# A minibinder against a TNase-like protein from Tetrabaena socialis

The binder covers a patch of strands and loops on a TNase-like domain-containing protein from Tetrabaena socialis. The sequence shown may be just one domain of that protein.

Target: MDPSAWTAWTTSTTPHFSVADLRCWARLLDVHDGDTIAVAAEVLPGHTYQLRIRLAGIDAPEMSRVNVSAEDARRRLVGLLAPTVQVNTTAHMTRGEMQRALQADVNLVFIKCMQMDKYGRVLAHVARGPDEEHVQDILLREGHARAYDGGTRIS

Starting binder, 83 residues: SDMNLTQIPALARQARKALASGRLERLGGVEANVQPYVDSFRKEYPDQSEVSEETRERFAELEGLLPQLKAAHQAQAEAERAQ

Predicted structure:
């Protein structure tokens, strides 16, 4: 190891951590709403991290105590990504209840990571496998989400 | 590689648990979980020369459980429709 090799790394020359272009199977850990999930993914060989995933290209209704459309979108996303979980069609699942349900069985998803957003979420395409339809396209087709590109109008 | 091979034993345990329970929703959900993973493994490692002997053995166990899941799922679905 050459100690002088470290002198080249400055705040301007050292890139921020990024998972862009990562493509892998991951374990579903949480479904927060219709467009945000958490997964366990092996980002580096032998090292698994929790990633907060934002479904790229769509915007689901915001969760609220009175937003039935947001609950429907979240439940549909669980149904698409976690076939071992029975979702109640009328009752809200708390975050703890959702996490416990997803911890009871391994549900695997396939992620294709893009850049991280300013909130530390990884923008990604998510599917049931590398050749399977992206859940974003399913949610759009079923009316659970609308097209969105992170602040630029998609027409 | 795109595959996380450490999950094979967990999927196998999940499949065996579903078979032991015989519950329809468990059998169906686990089959839906396992099928895409097995298909992906076959596509990524068609001759399996690129994976360890241990991984090949663990995958063979999981792969062998998939037809059992399908048969049990179908049989249970037929039984519950008859009720």
């Amino acid at each position: 190891m050459d100690p002088s090799a470290w002198t080249a790394w400055t705040t301007s020359t050292t890139p921020h951590f990024s998972v862009a272009d990562l493509r892998c199977w991951a374990r579903l850990l949480d479904v927060h709403d219709g467009d945000t999930i958490a997964v366990a993914a092996e980002v580096l060989p032998g090292h698994t991290y929790q990633l907060r995933i934002r479904l790229a290209g769509i915007d689901a209704p915001e969760m609220s105590r009175v937003n039935v459309s947001a609950e429907d979108a979240r439940r549909r996303l669980v149904g698409l990504l976690a076939p071992t979980v029975q979702v109640n069609t009328t009752a809200h699942m708390t975050r703890g209840e959702m996490q416990r349900a997803l911890q009871a069985d391994v549900n695997l998803v396939f992620i294709k990571c893009m850049q991280m957003d300013k909130y530390g979420r990884v923008l990604a395409h998510v599917a049931r496998g590398p050749d399977e339809e992206h859940v974003q396209d399913i949610l759009l087709r079923e009316g659970h989400a609308r097209a969105y590109d992170g602040g630029t109008r998609i027409s | 590689s795109d595959m996380n091979l450490t999950q094979i034993p967990a999927l196998a345990r999940q499949a065996r648990k579903a078979l032991a329970s015989g519950r329809l929703e468990r059998l169906g959900g686990v089959e839906a979980n396992v099928q895409p993973y097995v298909d992906s493994f076959r596509k990524e490692y068609p001759d399996q020369s690129e994976v360890s002997e241990e991984t090949r053995e663990r995958f063979a166990e999981l792969e062998g459980l998939l037809p059992q899941l399908k048969a049990a799922h179908q049989a249970q679905a037929e039984a519950e429709r008859a009720q």

The structures and binding effects here all come from computation, not experiment.

The target's strands present W25 and L108, and its loops supply P83, Q86, D105, V106 and the stretch from R128 to D131. The binder meets them with its N-terminal loop and first two helices. In each round, a script makes substitutions in the parent, the best design so far.

## Round 1: V34I

Once V34I is made, the predicted interaction with the target is greatly strengthened. Neither side chain at this helix 2 position makes a steady target contact, but neighboring N33 gains packing on target T84 and a hydrogen bond from its backbone to target R128. The extra methylene may act indirectly, by adjusting how the helix sits. This variant becomes the parent.

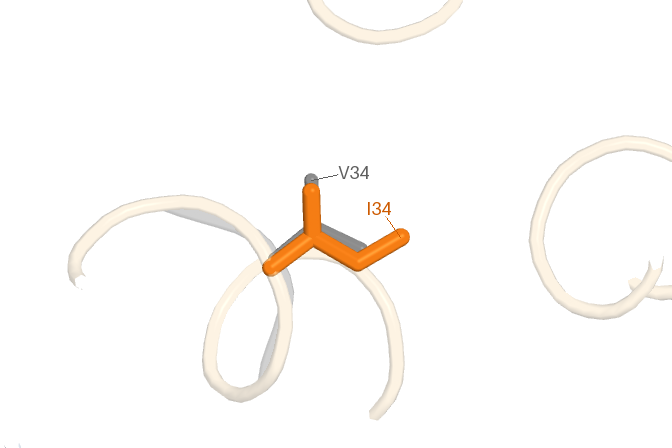
V34I, with no target residue close enough to draw; close-ups show old side chains in gray, new ones in orange and target residues in blue. The close-ups each come from a single predicted structure, whose polar contacts are dashed; the text goes by what most predictions agree on, which may be fewer bonds.

## Round 2: E25D and G29R

The E25D/G29R mutant should bind far less avidly than the parent. On helix 2, the shorter D25 all but loses the packing E25 had on target Q86. Where G29 only grazed the target, R29 packs on its P83, T84 and Q86 and hydrogen-bonds to the backbone of P83 and V85. Binder N33, however, loses its bond to the backbone of target L108, so the new contacts may come at the cost of a better fit. Both substitutions are dropped.

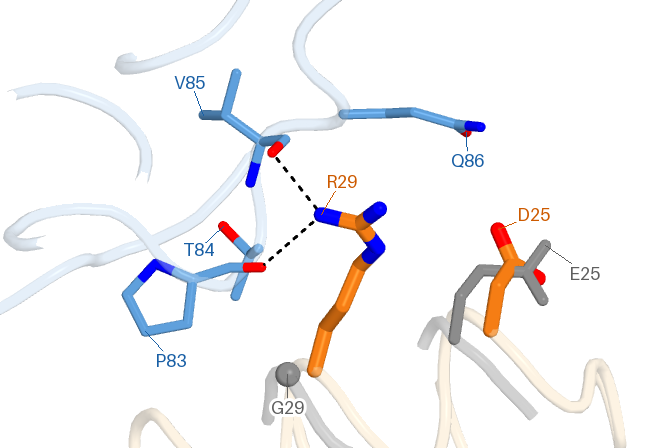
G29R and E25D beside target P83, T84, V85 and Q86.

## Round 3: N33Y

Predicted binding after N33Y deteriorates sharply. In the parent, this helix 2 asparagine packs on target T84 and hydrogen-bonds to the backbone of V106 and L108. With tyrosine, the binder cannot be placed reliably. A small amide can both donate and accept bonds with exposed backbone, and a bulky ring probably cannot fit the same space. N33 stays.

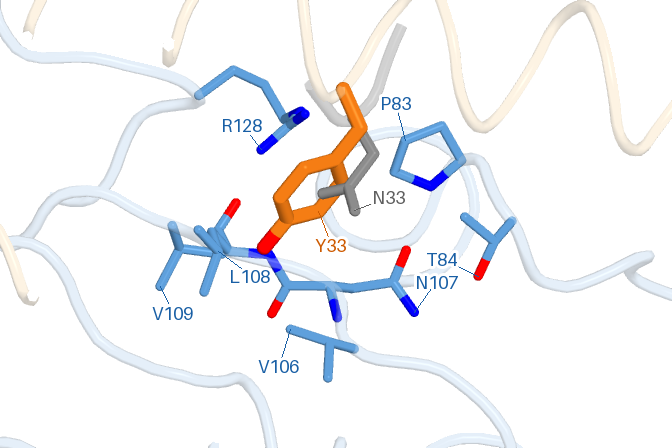
N33Y laid onto the parent's pose, near target T84, V106, L108 and R128.

## Round 4: R26H and A32E

Where R26H and A32E are made, modelled affinity falls steeply, and the complex has no trustworthy arrangement. In the parent's helix 2, R26 forms a salt bridge with target D105, while A32 packs on target P83 and bonds through its backbone to R128. Histidine is shorter than arginine and mostly neutral, and glutamate adds an acid where there was only a methyl. Either could be responsible, and neither is kept.

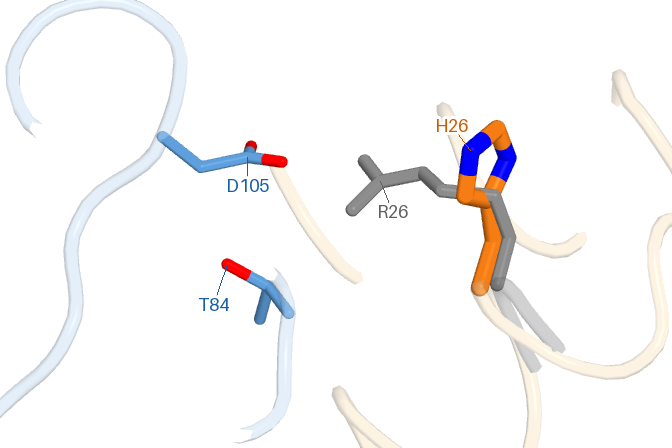
R26H laid onto the parent's pose, near target T84 and D105.

## Round 5: E25Q and G29N

In silico, E25Q with G29N should lower affinity considerably. Q25 trades packing on target Q86 for a hydrogen bond, and N29 packs on target P83 and bonds to its backbone. These apparent gains do not explain the loss. As in round 2, a side chain at 29 may prop helix 2 out of position, though both rounds also remove E25. The parent stands.

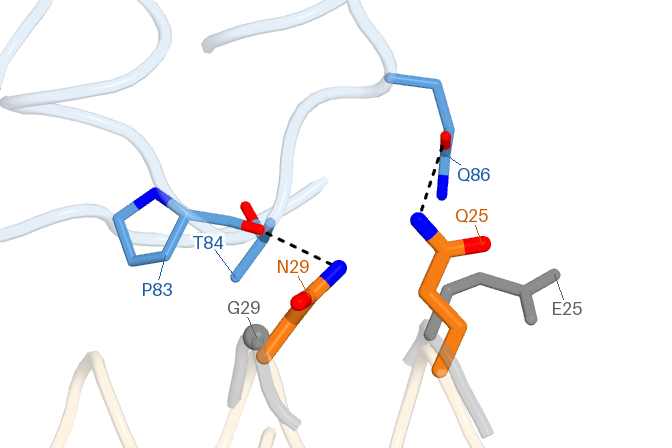
G29N and E25Q beside target P83, T84 and Q86.

## Round 6: D2S and M3V

Once D2S and M3V are made, the modelled interaction is about as strong as the parent's. In the N-terminal loop, S2 gives up packing on target R23 but still touches F110 and keeps the backbone-to-backbone bond with W25. V3 only brushes the W25 ring that M3 lay against, and binder N33 loses its packing on target T84. The loop seems to tolerate smaller side chains, but the pair is not adopted.

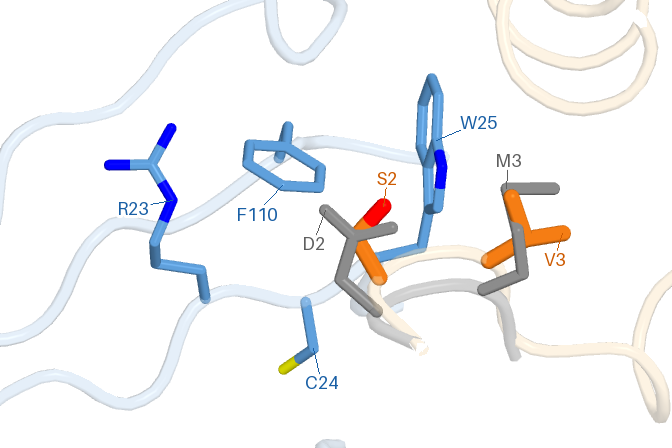
D2S and M3V with target R23, C24, W25 and F110.

## Round 7: R26S and A71Q

The R26S/A71Q mutant should bind less avidly than the parent. Serine is uncharged and too short to reach target D105, so the salt bridge disappears, and binder N33 loses its backbone bond to target R128. Position 71, on helix 3, has no steady target contact with either residue. That makes R26S the likelier cause, although it is not tested alone. Neither is carried forward.

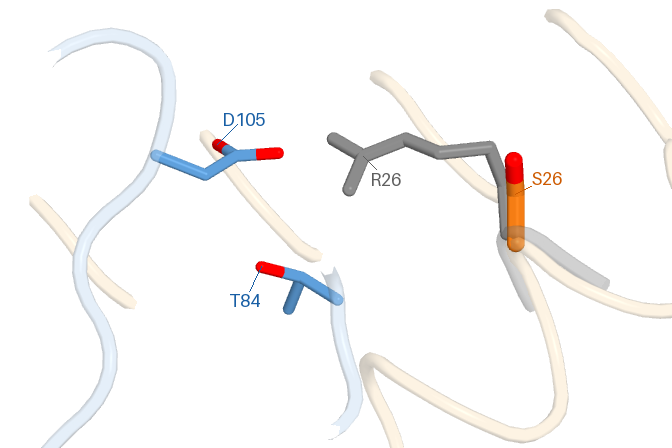
R26S near target T84 and D105.

## Round 8: L11I

Computed binding after L11I deteriorates markedly. Isoleucine at this helix 1 position still packs on target L108, as leucine does. Around it, though, binder Q7 loses L108, and N33 loses both its packing on target T84 and its backbone bond to R128. Branching closer to the backbone probably changes how the helices settle, so equal size and hydrophobicity are not enough. L11 stays.

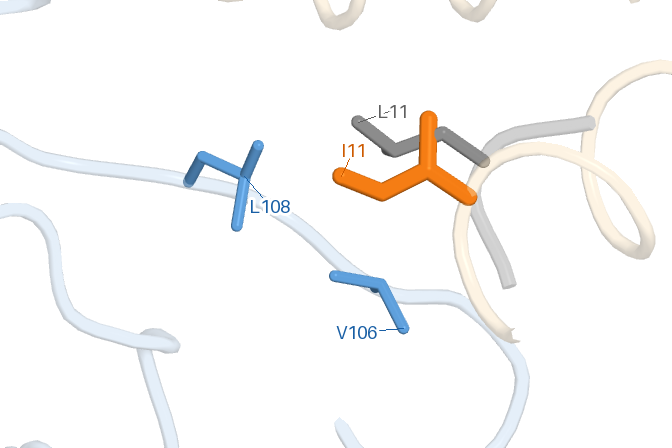
L11I beside target V106 and L108.

## Round 9: Q14I and N33T

Where Q14I and N33T are made, predicted affinity drops heavily, and no dependable binding geometry emerges. In the parent, Q14 on helix 1 hydrogen-bonds to target D105 and the backbone of V106, while N33 bonds to the backbone of V106 and L108. Isoleucine has no polar group, and threonine offers only a short hydroxyl. Removing both amides probably leaves this stretch of target poorly partnered. The pair is discarded.

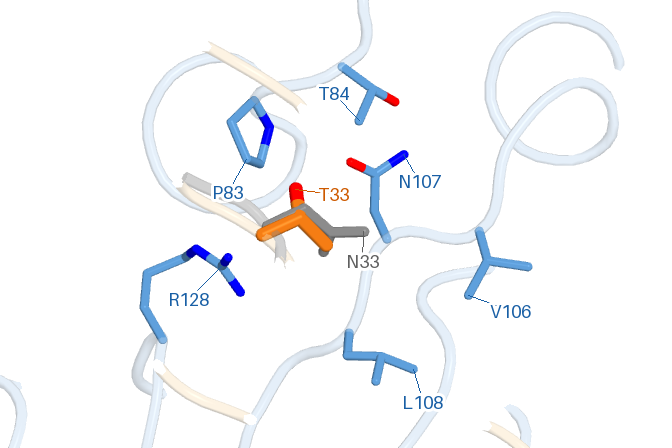
N33T laid onto the parent's pose, near target T84, V106, N107 and L108.

## Round 10: D2N and A32K

In silico, D2N with A32K should raise affinity. N2 packs on target C24 instead of R23 and F110, keeping the backbone bond with W25. K32 retains alanine's contacts with target P83 and R128, while binder N33 loses its backbone bond to R128. The contacts offer no clear explanation. Both substitutions make the binder more positive, which might suit the site's acidic residues, but neither can be credited alone. This becomes the parent.

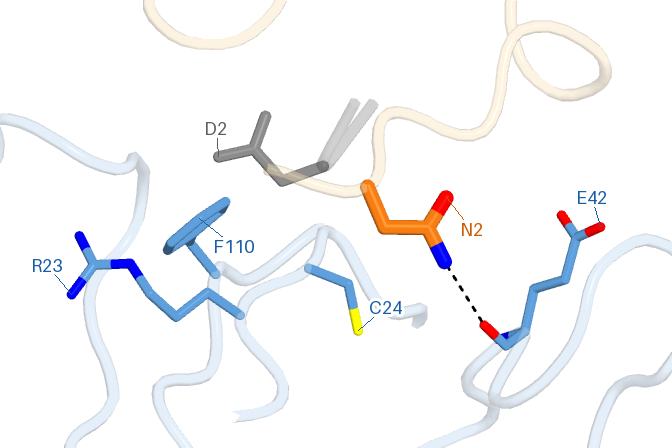
D2N near target R23, C24, E42 and F110.

## Round 11: N33S and K43I

Once N33S and K43I are made, the predicted interaction is severely undermined. S33 merely skims the target, without asparagine's bonds to the V106 and L108 backbone. Further along helix 2, uncharged I43 cannot replace the salt bridge from K43 to target D131. Binder Q14 and R26 also lose hydrogen bonds, and new packing by L11 and Q14 on target V106 apparently cannot compensate. The parent is retained.

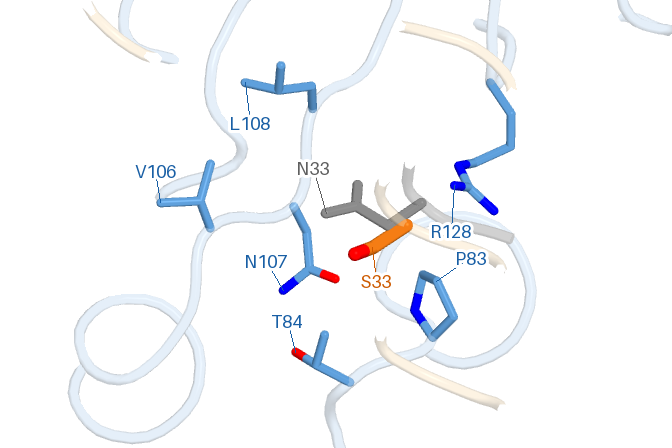
N33S near target T84, V106, L108 and R128.

## Round 12: Q7P and K17R

The Q7P/K17R mutant should bind much more avidly than the parent. Both sit on helix 1, where P7 packs on target L108 as Q7 did, and neither residue at 17 contacts the target steadily. Binder N2 even loses its backbone bond with target W25, so contacts do not account for the gain. Proline may stiffen the start of the helix and offer L108 a less polar neighbor, but arginine could contribute too. Both enter the new parent.

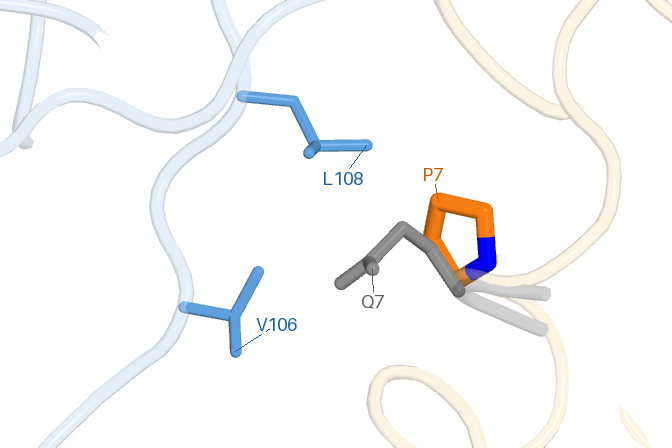
Q7P beside target V106 and L108.

## Round 13: R23Y and R26A

Modelled binding after R23Y and R26A deteriorates greatly. Binder R23, in a loop, only grazes target Q86, and Y23 makes no steady contact. A26 forfeits the salt bridge to target D105, while binder Q14 loses its bond to that same aspartate and P36 comes off target E132. The stranded D105 is a plausible cause, though two positive charges go at once. Both arginines stay.

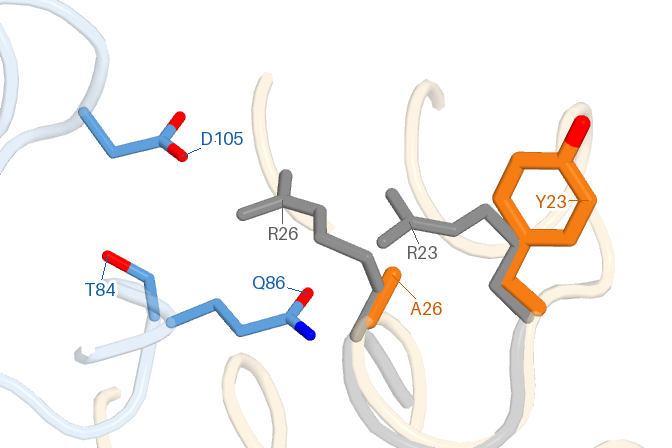
R26A and R23Y near target T84, Q86 and D105.

## Round 14: N4L and Q14N

Where N4L and Q14N are made, computed affinity declines. In the N-terminal loop, L4 packs on target W25 in place of N4's hydrogen bond to E42. The shorter N14 keeps the bond to the target's V106 backbone and packs on T84, but no longer reaches D105. Binder R26 loses D105 too, and E25 and K32 lose their packing. Fresh contacts from binder A10, V30 and N33 suggest a shifted fit that does not repay these losses. The pair is dropped.

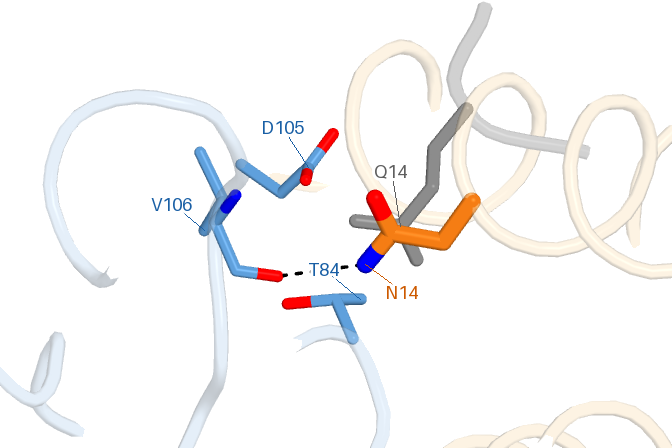
Q14N near target T84, D105 and V106.

## Round 15: A10Q and K32M

In silico, A10Q with K32M should leave affinity essentially unaltered. On helix 1, A10 scarcely meets target V106, and Q10 has no steady contact. M32 packs on target P83 just as K32 does, suggesting that this contact needs no positive charge. The parent is unchanged.

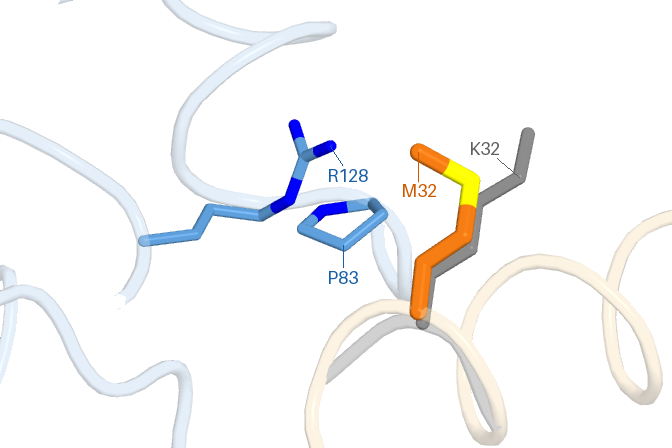
K32M beside target P83 and R128.

## Round 16: R23Q and N33L

Once R23Q and N33L are made, the predicted interaction is badly undermined. Q23 loses a marginal contact with target Q86. L33 packs on target N107 and L108 but cannot make asparagine's hydrogen bonds, and binder Q14 and E25 lose target D105 and Q86, respectively. Since leucine is close to asparagine in size, the missing amide is the likelier problem. Neither substitution is kept.

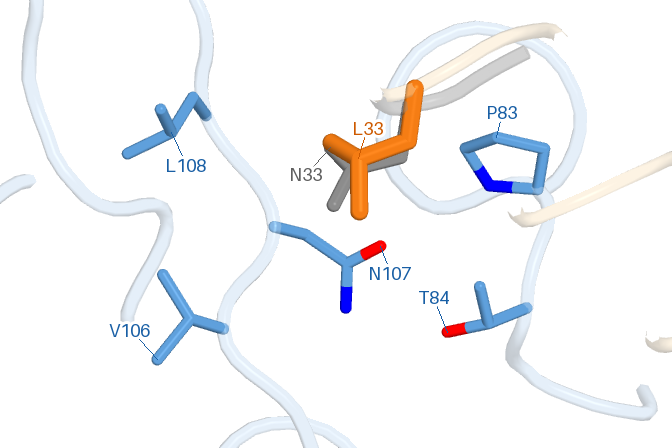
N33L near target T84, V106, N107 and L108.

## What this target wants

The best design overall comes from round 12 and carries D2N, Q7P, K17R, A32K and V34I. It is predicted to bind far better than the start, with a confidently modelled interface.

Final binder: SNMNLTPIPALARQARRALASGRLERLGGVEKNIQPYVDSFRKEYPDQSEVSEETRERFAELEGLLPQLKAAHQAQAEAERAQ

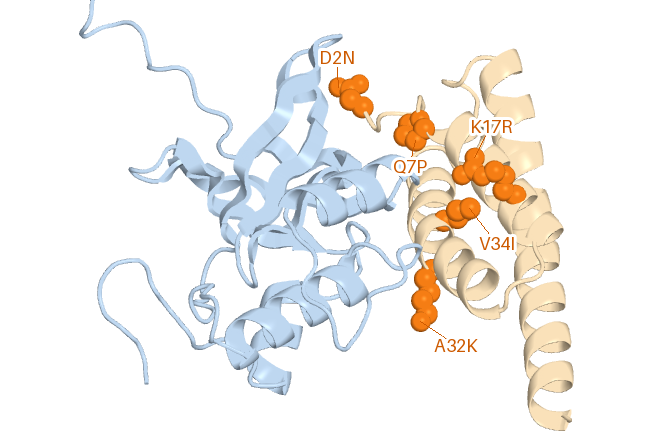
The final complex, with the target in pale blue, the binder in pale orange and side chains that differ from the start as orange spheres.

The predictions favor a precise polar center. Binder N33 supplies a small amide to the target's V106 and L108 backbone, and every variant lacking it fares much worse, though only tyrosine is tested alone. Target D105 appears to want long partners, the amide of Q14 and the positive charge of R26. At the edges, binder K43 pairs with target D131 and N4 with E42.

Around this center, binder P7, L11 and Y37 cover target L108, while M3, Y37 and S40 meet W25. Shape matters here, with leucine favored over isoleucine at 11. Behind the interface, isoleucine is favored at 34, and P7 with R17 is favored as a pair. Binder positions 2, 3 and 10 look more forgiving, and alanine, lysine or methionine at 32 can each pack on target P83.

The predictions argue against replacing N33, shortening Q14 or R26, or changing E25 and G29 together. Above all, they disfavor adding contacts at the expense of the existing hydrogen bonds and salt bridges.